Client: How does this starting nanobody sit on its target, a bacterial nucleotidyltransferase domain protein?

Target: MKNKQIKNKKLKSLLPKIENRIRTTFGSKVLKIILFGSYARGDYNSESDVDIFVLINDNNLRKYRKDRVKIITEFLESNNLLLSIRIITADNFSTYKDVIPFYQNVMSQGITLYG

Starting binder: EVQLVESGGRLVRTGGSLRLSCAASGRTISSNPVGWFRQAPGKEREVVAAILDEEGDTWHADFVKGRFTISRDNAKNTVYLQMNSLKPEDTAVYYCAATASDSDSGGSGEYWGQGTQVTVSS

A model of the two together, with the target as the first chain:
Amino acid sequence: MKNKQIKNKKLKSLLPKIENRIRTTFGSKVLKIILFGSYARGDYNSESDVDIFVLINDNNLRKYRKDRVKIITEFLESNNLLLSIRIITADNFSTYKDVIPFYQNVMSQGITLYG
Amino acid sequence: EVQLVESGGRLVRTGGSLRLSCAASGRTISSNPVGWFRQAPGKEREVVAAILDEEGDTWHADFVKGRFTISRDNAKNTVYLQMNSLKPEDTAVYYCAATASDSDSGGSGEYWGQGTQVTVSS
């Protein structure tokens, strides 16, 4: 009841693993992890990309680039699942959340996995 | 909004080569993952190869390693799949897919082409 019902059984079983890998790999500066896109809207197919929004309290995003690639590769190899991981800084989100519709839609339509 | 159009699928003999193209229109897709998928009759769609980030890091499934190569031409907003040493098992409809987020419109989406048929004959 806390989250929208996710009807795809494969994805539902994988979301905790996705959340855990992101949180443990990126570290303690991760503030929120949110599923968005077709899986959050319910208009997916079985091979749809999985769209993840990560809010992070770190303005140096370059240090997360290789970690993001590593996570994406792991889920491709293990689960035939292509993740799209969008990393947004807390500062950028705070500055633009009232004017960028993408941020508003992620927060209103997304399914919170962590935070 | 992004539109994807696959092209290049046709009938080829075993051992032949083929290049698939996925032309994107609308927004640039260079900063988003893009992948080639395939679906044979009676099978689930499976990922074949992907470009994982804007730096061009790639991934290829084990069943195509050494034979297929994904690449991207950012100036043409086009993704390619070079397919060499084709086998009858590669017969499938091939799709490209990309995610795009449009910060101006607030939308996000997955975009799929309609597919291009590849048939490999013995």
């Amino acid at each position: 009841m806390k989250n929208k019902q996710i009807k795809n059984k494969k994805l539902k079983s994988l979301l905790p693993k996705i959340e855990n890998r992101i949180r443990t790999t990126f570290g303690s500066k991760v503030l929120k992890i949110i599923l968005f896109g077709s899986y959050a809207r319910g208009d997916y197919n079985s091979e749809s990309d999985v769209d993840i929004f990560v809010l992070i309290n770190d303005n140096n995003l370059r240090k997360y680039r290789k970690d993001r690639v590593k996570i994406i590769t792991e889920f491709l190899e293990s689960n035939n699942l292509l993740l799209s991981i969008r990393i947004i800084t807390a500062d950028n989100f705070s500055t633009y959340k009232d004017v960028i519709p993408f941020y508003q839609n992620v927060m209103s339509q997304g399914i919170t996995l962590y935070g | 909004e992004v539109q994807l159009v696959e092209s290049g699928g046709r009938l080829v003999r075993t051992g032949g080569s083929l290049r698939l193209s996925c032309a994107a229109s609308g927004r640039t897709i260079s900063s988003n993952p893009v992948g080639w998928f395939r679906q044979a009759p009676g099978k689930e769609r499976e990922v074949v190869a992907a470009i994982l980030d804007e730096e061009g890091d790639t991934w290829h499934a084990d069943f195509v390693k050494g034979r297929f190569t994904i690449s991207r031409d950012n100036a043409k907003n086009t993704v390619y799949l070079q397919m060499n040493s084709l086998k009858p098992e590669d017969t499938a409809v091939y799709y490209c897919a990309a995610t795009a987020s449009d910060s101006d419109s607030g939308g996000s989406g997955e975009y799929w082409g309609q597919g291009t048929q590849v048939t490999v004959s013995s």

Consultant: Numbering runs sequentially along each chain. The binder's CDR2 lies along a target helix, where its Asp53, Glu55 and Asp57 form salt bridges with target Arg65. CDR1 and CDR3 meet the target strand carrying Ser84 and Arg86, and CDR3 also reaches target Asp49, Phe102 and Asn105. Framework Val47 rests against target Leu76 and Asn80. All structures and effects on binding here are computed, not measured.

Client: What happens on swapping binder Ser101 to Thr?

Consultant: The predicted effect is positive, and this becomes the current lead. Both side chains hydrogen-bond to target Arg86 and lie against target Phe102. The extra methyl may steady the loop, though the contacts show no clear reason for the gain.

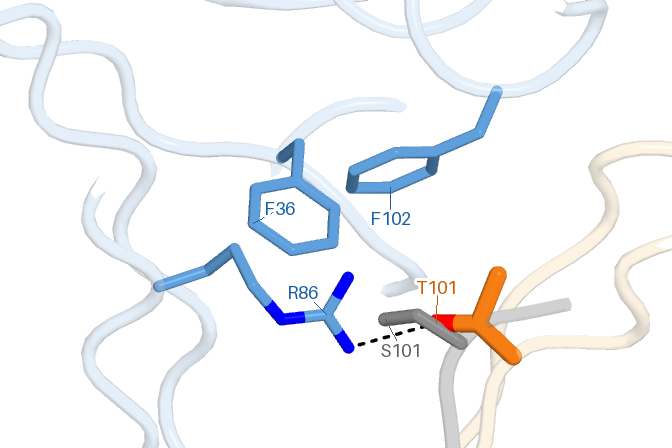
Ser101 to Thr, with the old side chain gray, the new one orange, and target Phe36, Arg86 and Phe102 blue. Each close-up shows one of several predicted models, with close polar atoms joined by dashes; some don't hold up in repeat predictions, and the text doesn't count them.

Client: From there, what about Ala50 to Ser with Gly107 to Leu?

Consultant: That is predicted to be strongly deleterious, so neither swap stays. Binder Ala50 grazes target Leu82, and binder Gly107 target Asn105, but the variant has no reliable placement. Leucine may restrict a turn that needs glycine, or serine may suit a greasy neighbor poorly.

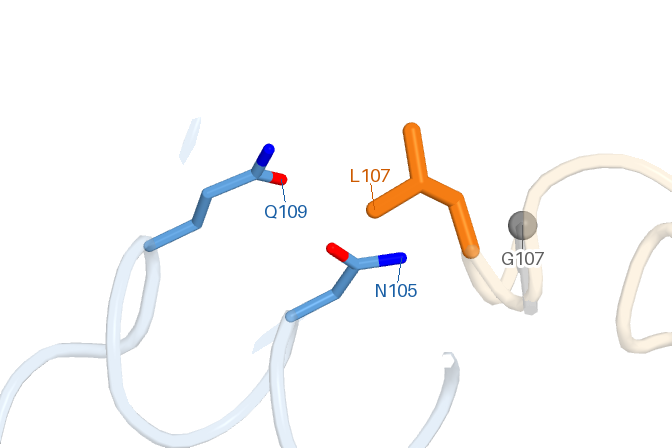
Gly107 to Leu near target Asn105 and Gln109.

Client: And Ser105 to Asp alone?

Consultant: The predicted effect is sharply negative. The serine lightly contacts target Pro101 and Asn105, and with aspartate the binding mode becomes uncertain. Added charge might disturb an already acidic CDR3.

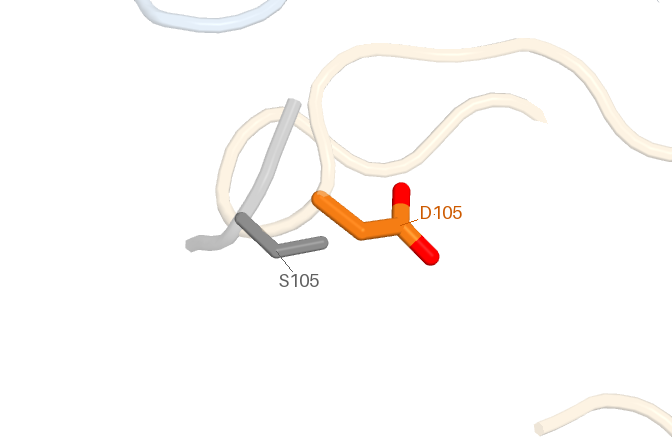
Ser105 to Asp, with no target residue close enough to be drawn.

Client: How do Pro33 to Leu and Leu52 to Phe fare?

Consultant: Together they are predicted to be highly deleterious. The proline sits against target Leu82 and Ser84, while binder Leu52 skims the target helix from Val69 to Leu76. No dependable complex emerges, perhaps because the larger side chains crowd this surface.

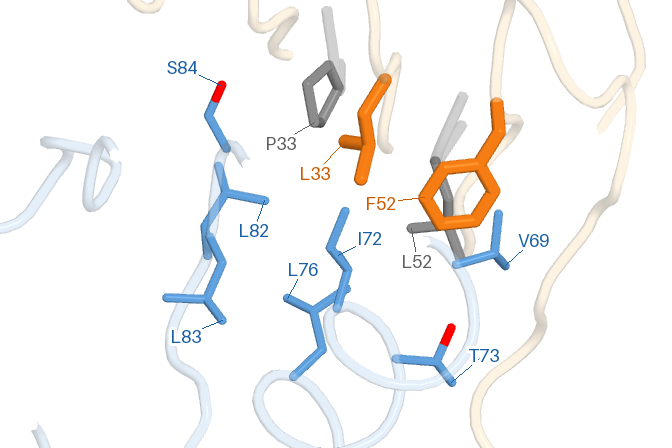
Leu52 to Phe and Pro33 to Leu near target Val69, Ile72, Leu76, Leu82 and Ser84.

Client: What about Asp104 to Ser with Ser108 to Glu?

Consultant: This step has a negative predicted effect. Binder position 104 loses a faint contact with target Pro101, while Glu108 keeps target Phe36, reaches target Phe102 and forms a salt bridge with target Arg86. Those gains don't explain the result; stripping water from the glutamate may cost more than the bridge repays.

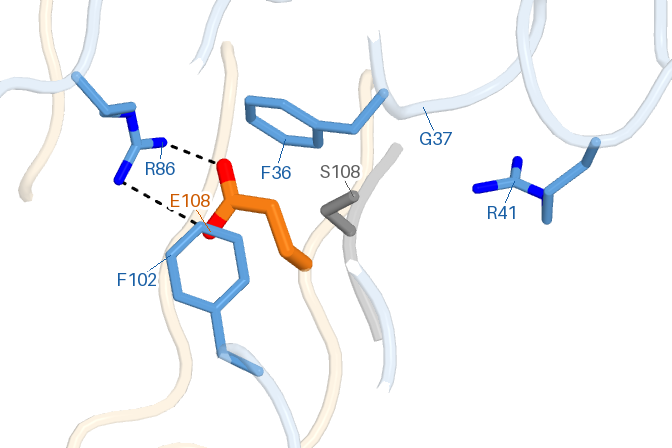
Ser108 to Glu among target Phe36, Arg41, Arg86 and Phe102.

Client: Suppose the swaps are Gly106 to Ala and Gly107 to Asp?

Consultant: They are predicted to be severely deleterious. Binder Gly106 makes a backbone hydrogen bond to target Asn105, and without the two glycines the nanobody cannot be placed reliably. Glycine permits unusual backbone angles, which this stretch may need.

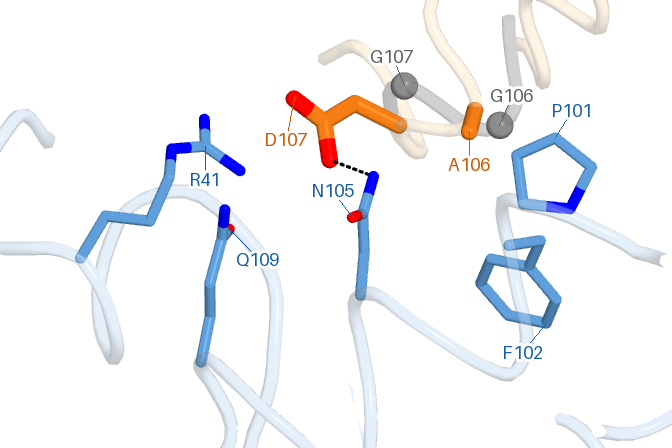
Gly106 to Ala and Gly107 to Asp near target Pro101, Phe102 and Asn105.

Client: And Pro33 to Val with Glu110 to Met?

Consultant: A large negative effect is predicted. The swaps replace the proline against target Leu82 and Ser84 and the glutamate against target Asp49, leaving no trustworthy pose. Both variants lacking binder Pro33 fare poorly, hinting that its rigid ring matters, but each carries a second swap.

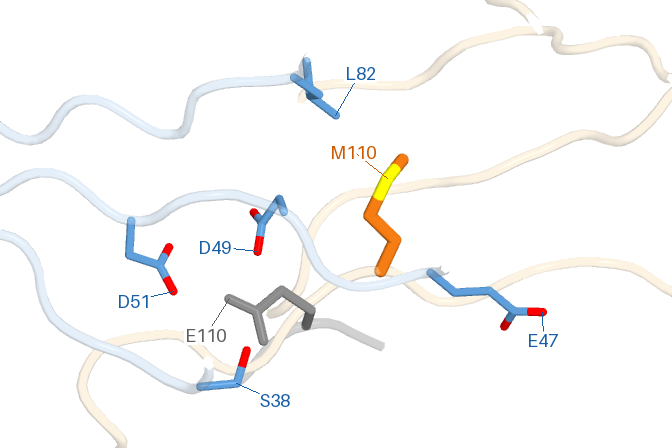
Glu110 to Met near target Ser38, Glu47, Asp49 and Asp51.

Client: What do Thr99 to Lys and Asp104 to Arg do?

Consultant: They are predicted to be neutral, and the current lead stands. Lysine turns a hydrogen bond with target Asp51 into a salt bridge, while arginine, like the aspartate, only brushes target Pro101. Losses elsewhere, including binder Asn32's hydrogen bond to target Arg86, may cancel any gain.

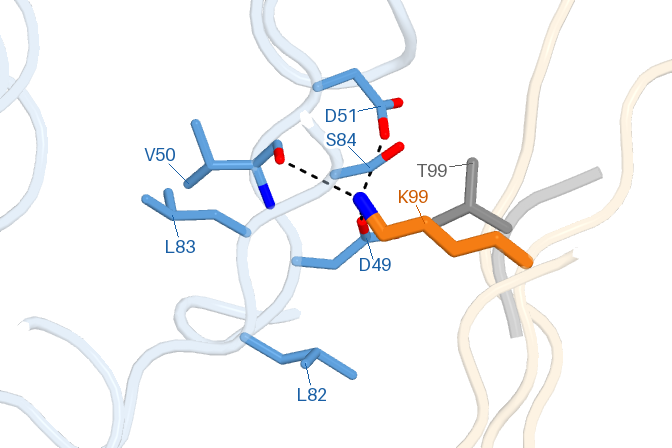
Thr99 to Lys beside target Asp49, Asp51 and Ser84.

Client: How about Gly35 to Glu with Leu52 to Phe?

Consultant: The predicted effect is strongly negative, with no credible docking. Binder Gly35 lies just within reach of target Leu82, so glutamate could bury a charge there. The bulkier phenylalanine could equally be responsible.

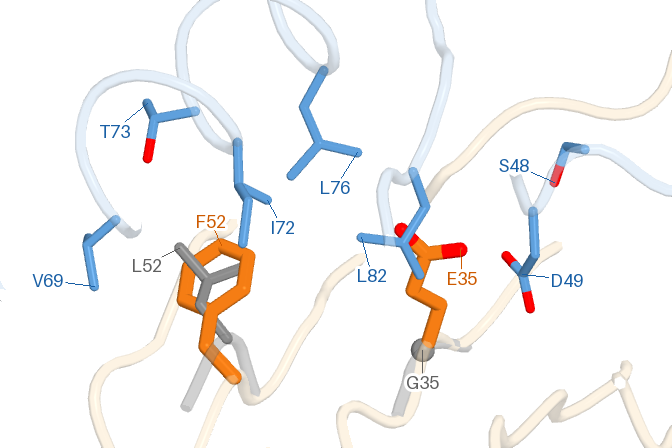
Leu52 to Phe and Gly35 to Glu, laid onto the earlier design's pose, near target Asp49, Ile72, Leu76 and Leu82.

Client: And Thr99 to Tyr with Ser103 to Leu?

Consultant: This pair is predicted to be strongly beneficial, and both swaps enter the current lead. Threonine reaches target Asp51 and Ser84, whereas tyrosine lies against target Val50, Asp51, Leu82, Leu83 and Ser84 and hydrogen-bonds to the backbones of Val50 and Leu82. Its ring seems to fill a hollow while satisfying polar groups. Binder Phe37 also gains contact with target Leu82. Binder position 103 still only grazes target Pro101, so tyrosine is the likelier cause, though this step cannot separate them.

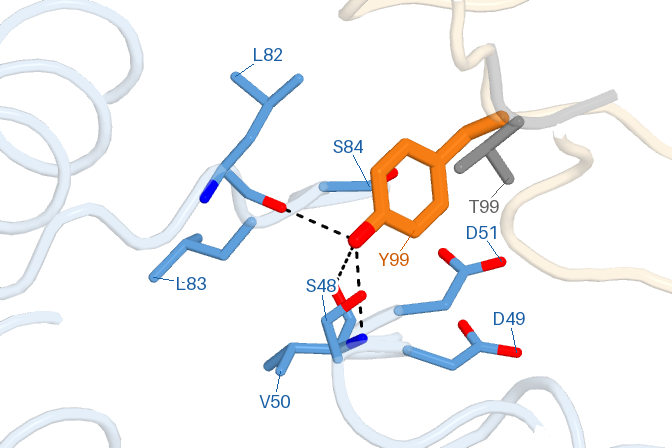
Thr99 to Tyr among target Val50, Asp51, Leu82, Leu83 and Ser84.

Client: What follows from Asp104 to Val and Glu110 to Lys?

Consultant: The predicted effect is positive, so both are carried forward. Valine stays at the edge of target Pro101. Lysine loses glutamate's hydrogen bond to target Ser48 but keeps the backbone bond to target Asp49, which binder Tyr99 now also touches. Less negative charge near the target's acidic loop plausibly helps, but neither swap is isolated.

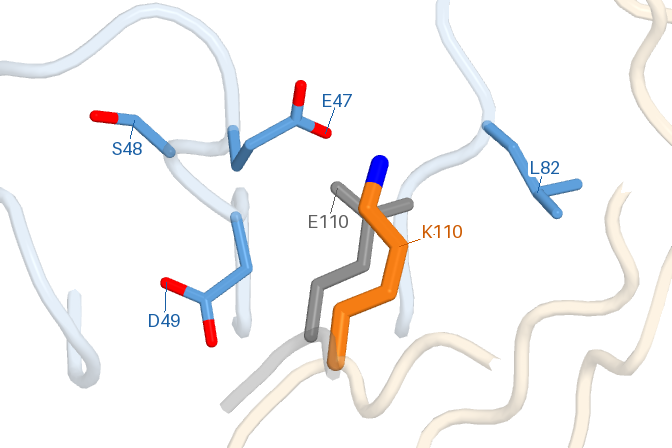
Glu110 to Lys beside target Glu47, Ser48, Asp49 and Leu82.

Client: What about Ser31 to Gln with Asp53 to Met?

Consultant: That is predicted to be very deleterious, and the binding mode is unresolved. Binder Ser31 has no consistent partner, while Asp53 rests on target Val69. That makes the aspartate the likelier loss, without proving it.

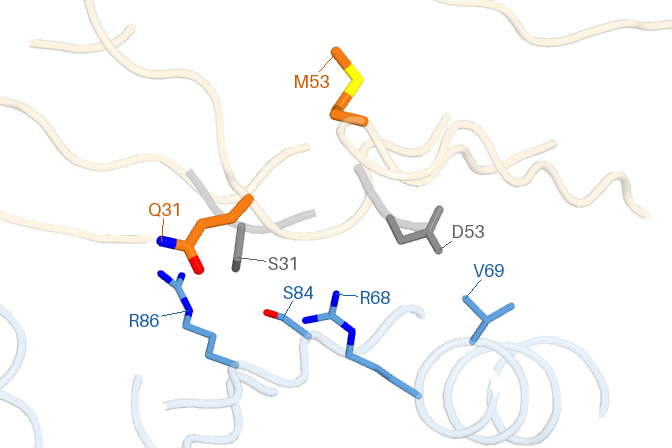
Ser31 to Gln and Asp53 to Met, laid onto the earlier design's pose, near target Arg68, Val69, Ser84 and Arg86.

Client: And Gly35 to Ser with Asp53 to Phe?

Consultant: Its predicted effect is heavily negative, again without a reliable pose. The swaps add bulk beside target Leu82 and Val69. Space may be short, or binder Asp53's charge may suit the nearby target arginines.

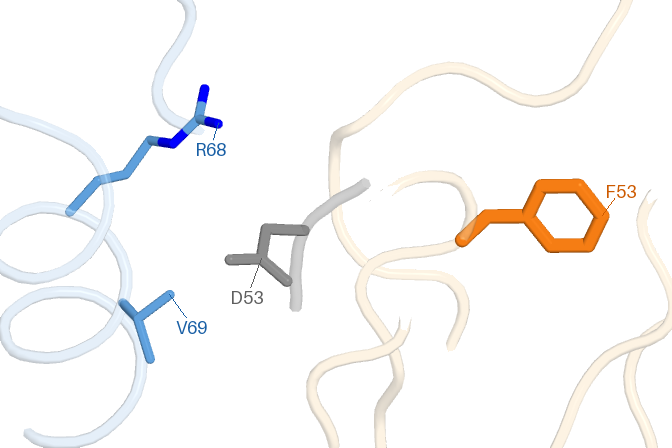
Asp53 to Phe, laid onto the earlier design's pose, beside target Arg68 and Val69.

Client: How do Asn32 to Ser and Tyr99 to Thr compare with the current lead?

Consultant: They are predicted to be strongly deleterious. Threonine retains only target Ser84, giving up tyrosine's broad contact and its hydrogen bonds to the target backbone. Binder positions 32 and 33 also lose touch with target Ser84.

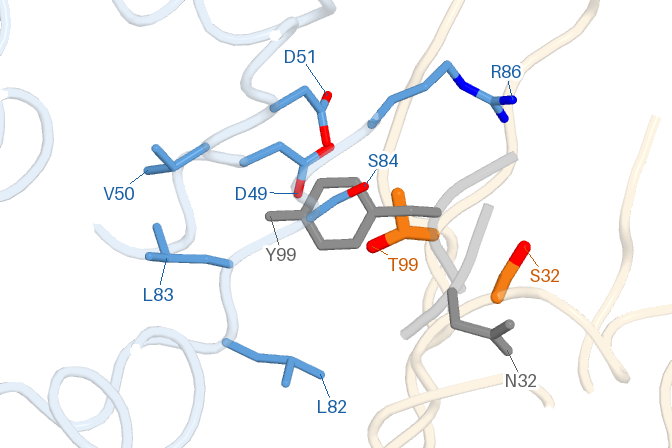
Tyr99 to Thr and Asn32 to Ser near target Val50, Leu82, Ser84 and Arg86.

Client: What does Glu54 to Lys do?

Consultant: It is predicted to be neutral and is not kept. The glutamate forms salt bridges with target Arg65 and Arg68, while lysine finds no lasting partner. Those bridges apparently add little, perhaps because water competes for them.

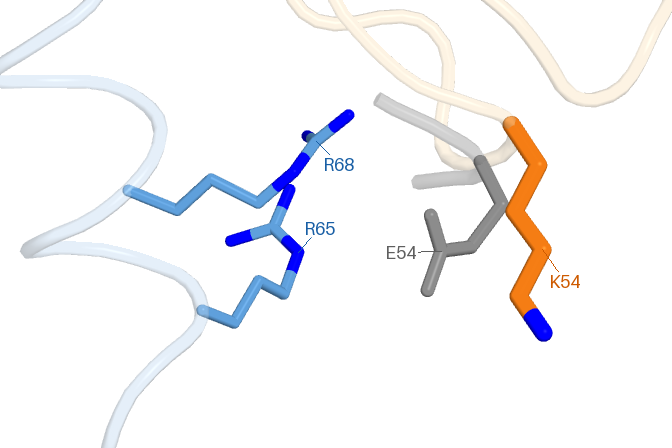
Glu54 to Lys near target Arg65 and Arg68.

Client: And Tyr99 to Thr by itself?

Consultant: The predicted effect is negative. Contact at this position again shrinks to target Ser84. Since binder Leu103 remains, tyrosine itself earns credit. The drop is smaller than with Asn32 to Ser included, suggesting that the asparagine contributes too.

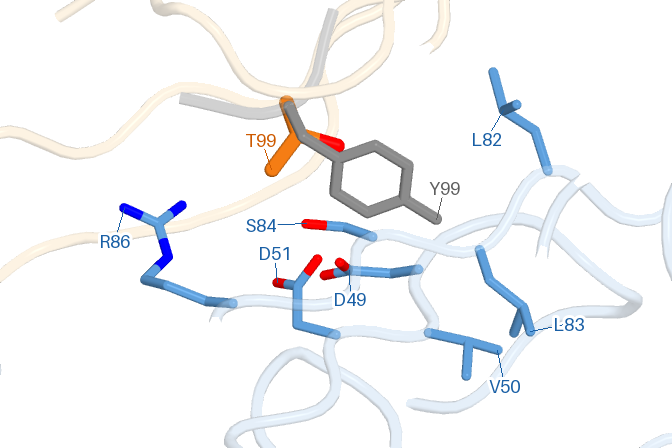
Tyr99 to Thr among target Asp49, Val50, Asp51, Leu82 and Ser84.

Client: What about Leu52 to Ser?

Consultant: This swap is predicted to be highly deleterious. The leucine presses against target Val69, and with serine no convincing complex forms. A small polar group probably cannot cover this hydrophobic helix face.

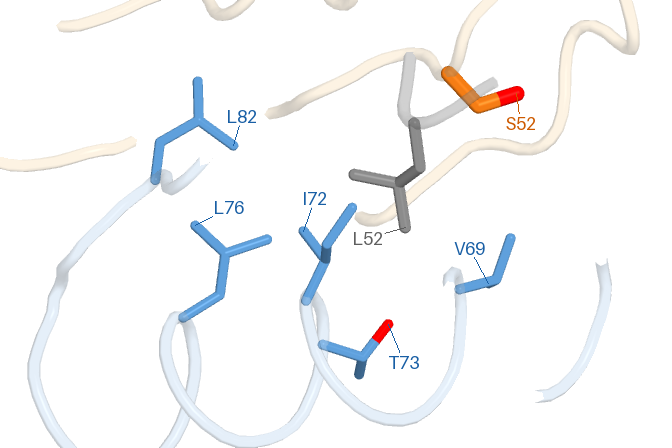
Leu52 to Ser, laid onto the earlier design's pose, near target Val69, Ile72 and Leu76.

Client: And Leu52 to Phe with Ser108 to Asn?

Consultant: The predicted effect is severely negative. The original side chains meet target Val69 and Phe102 respectively, and the variant's placement is uncertain. Every variant with binder Phe52 fares very poorly, so leucine's shape may matter, although phenylalanine never appears alone.

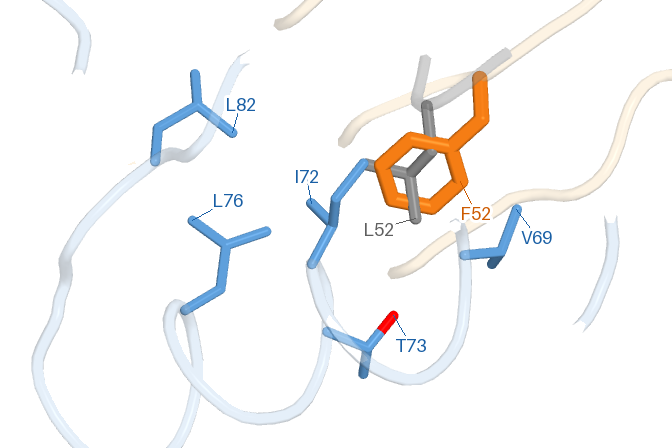
Leu52 to Phe near target Val69, Ile72, Thr73, Leu76 and Leu82.

Client: How about Trp59 to Phe with Thr101 to Gln?

Consultant: The pair is predicted to be deleterious. Phenylalanine keeps target Leu76 and Glu77 and adds Thr73, while glutamine preserves the hydrogen bond to target Arg86 and the contact with Phe102. These contacts don't explain the decline. Elsewhere, binder Ala50 loses target Leu82 and binder Glu54 loses target Arg68, which may reflect a shifted fit.

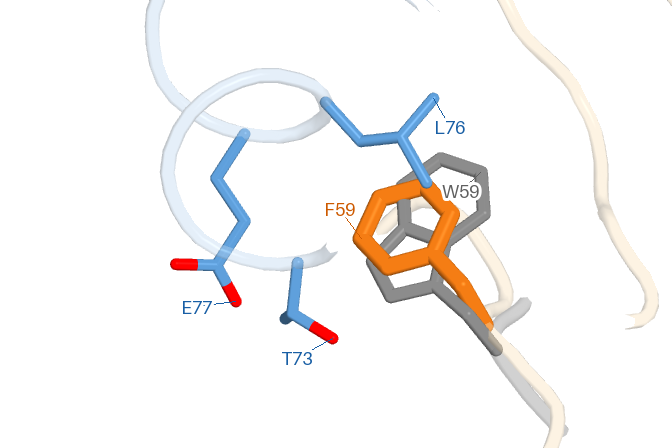
Trp59 to Phe beside target Thr73, Leu76 and Glu77.

Client: Which design is best overall?

Consultant: It carries Thr99 to Tyr, Ser101 to Thr, Ser103 to Leu, Asp104 to Val and Glu110 to Lys. Relative to the start, the predicted effect is strongly positive, and the interface is modelled with confidence.

Final binder: EVQLVESGGRLVRTGGSLRLSCAASGRTISSNPVGWFRQAPGKEREVVAAILDEEGDTWHADFVKGRFTISRDNAKNTVYLQMNSLKPEDTAVYYCAAYATDLVSGGSGKYWGQGTQVTVSS

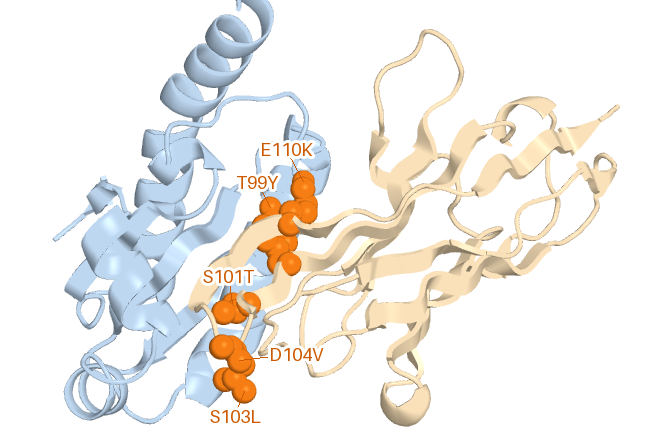
The whole final complex, with the target pale blue, the binder pale orange and side chains that differ from the start as orange spheres.

Client: So what does this target want from a binder?

Consultant: The predictions favor tyrosine at binder position 99, spanning target Val50 and Leu82 and bonding to their backbones. They also favor threonine at 101, against target Arg86 and Phe102, and a medium aliphatic side chain, leucine, at 52 against target Val69. Valine at 104 and lysine at 110 are preferred as a pair over the original acids.

They disfavor serine at binder position 52 and aspartate at 105. With less certainty, because the swaps come in pairs, they favor keeping binder Pro33, Gly35, Asp53, Trp59, Gly106, Gly107 and Ser108. Salt bridges alone are a poor guide here: close fit and hydrogen bonds to the target backbone appear to count for more in predicted binding.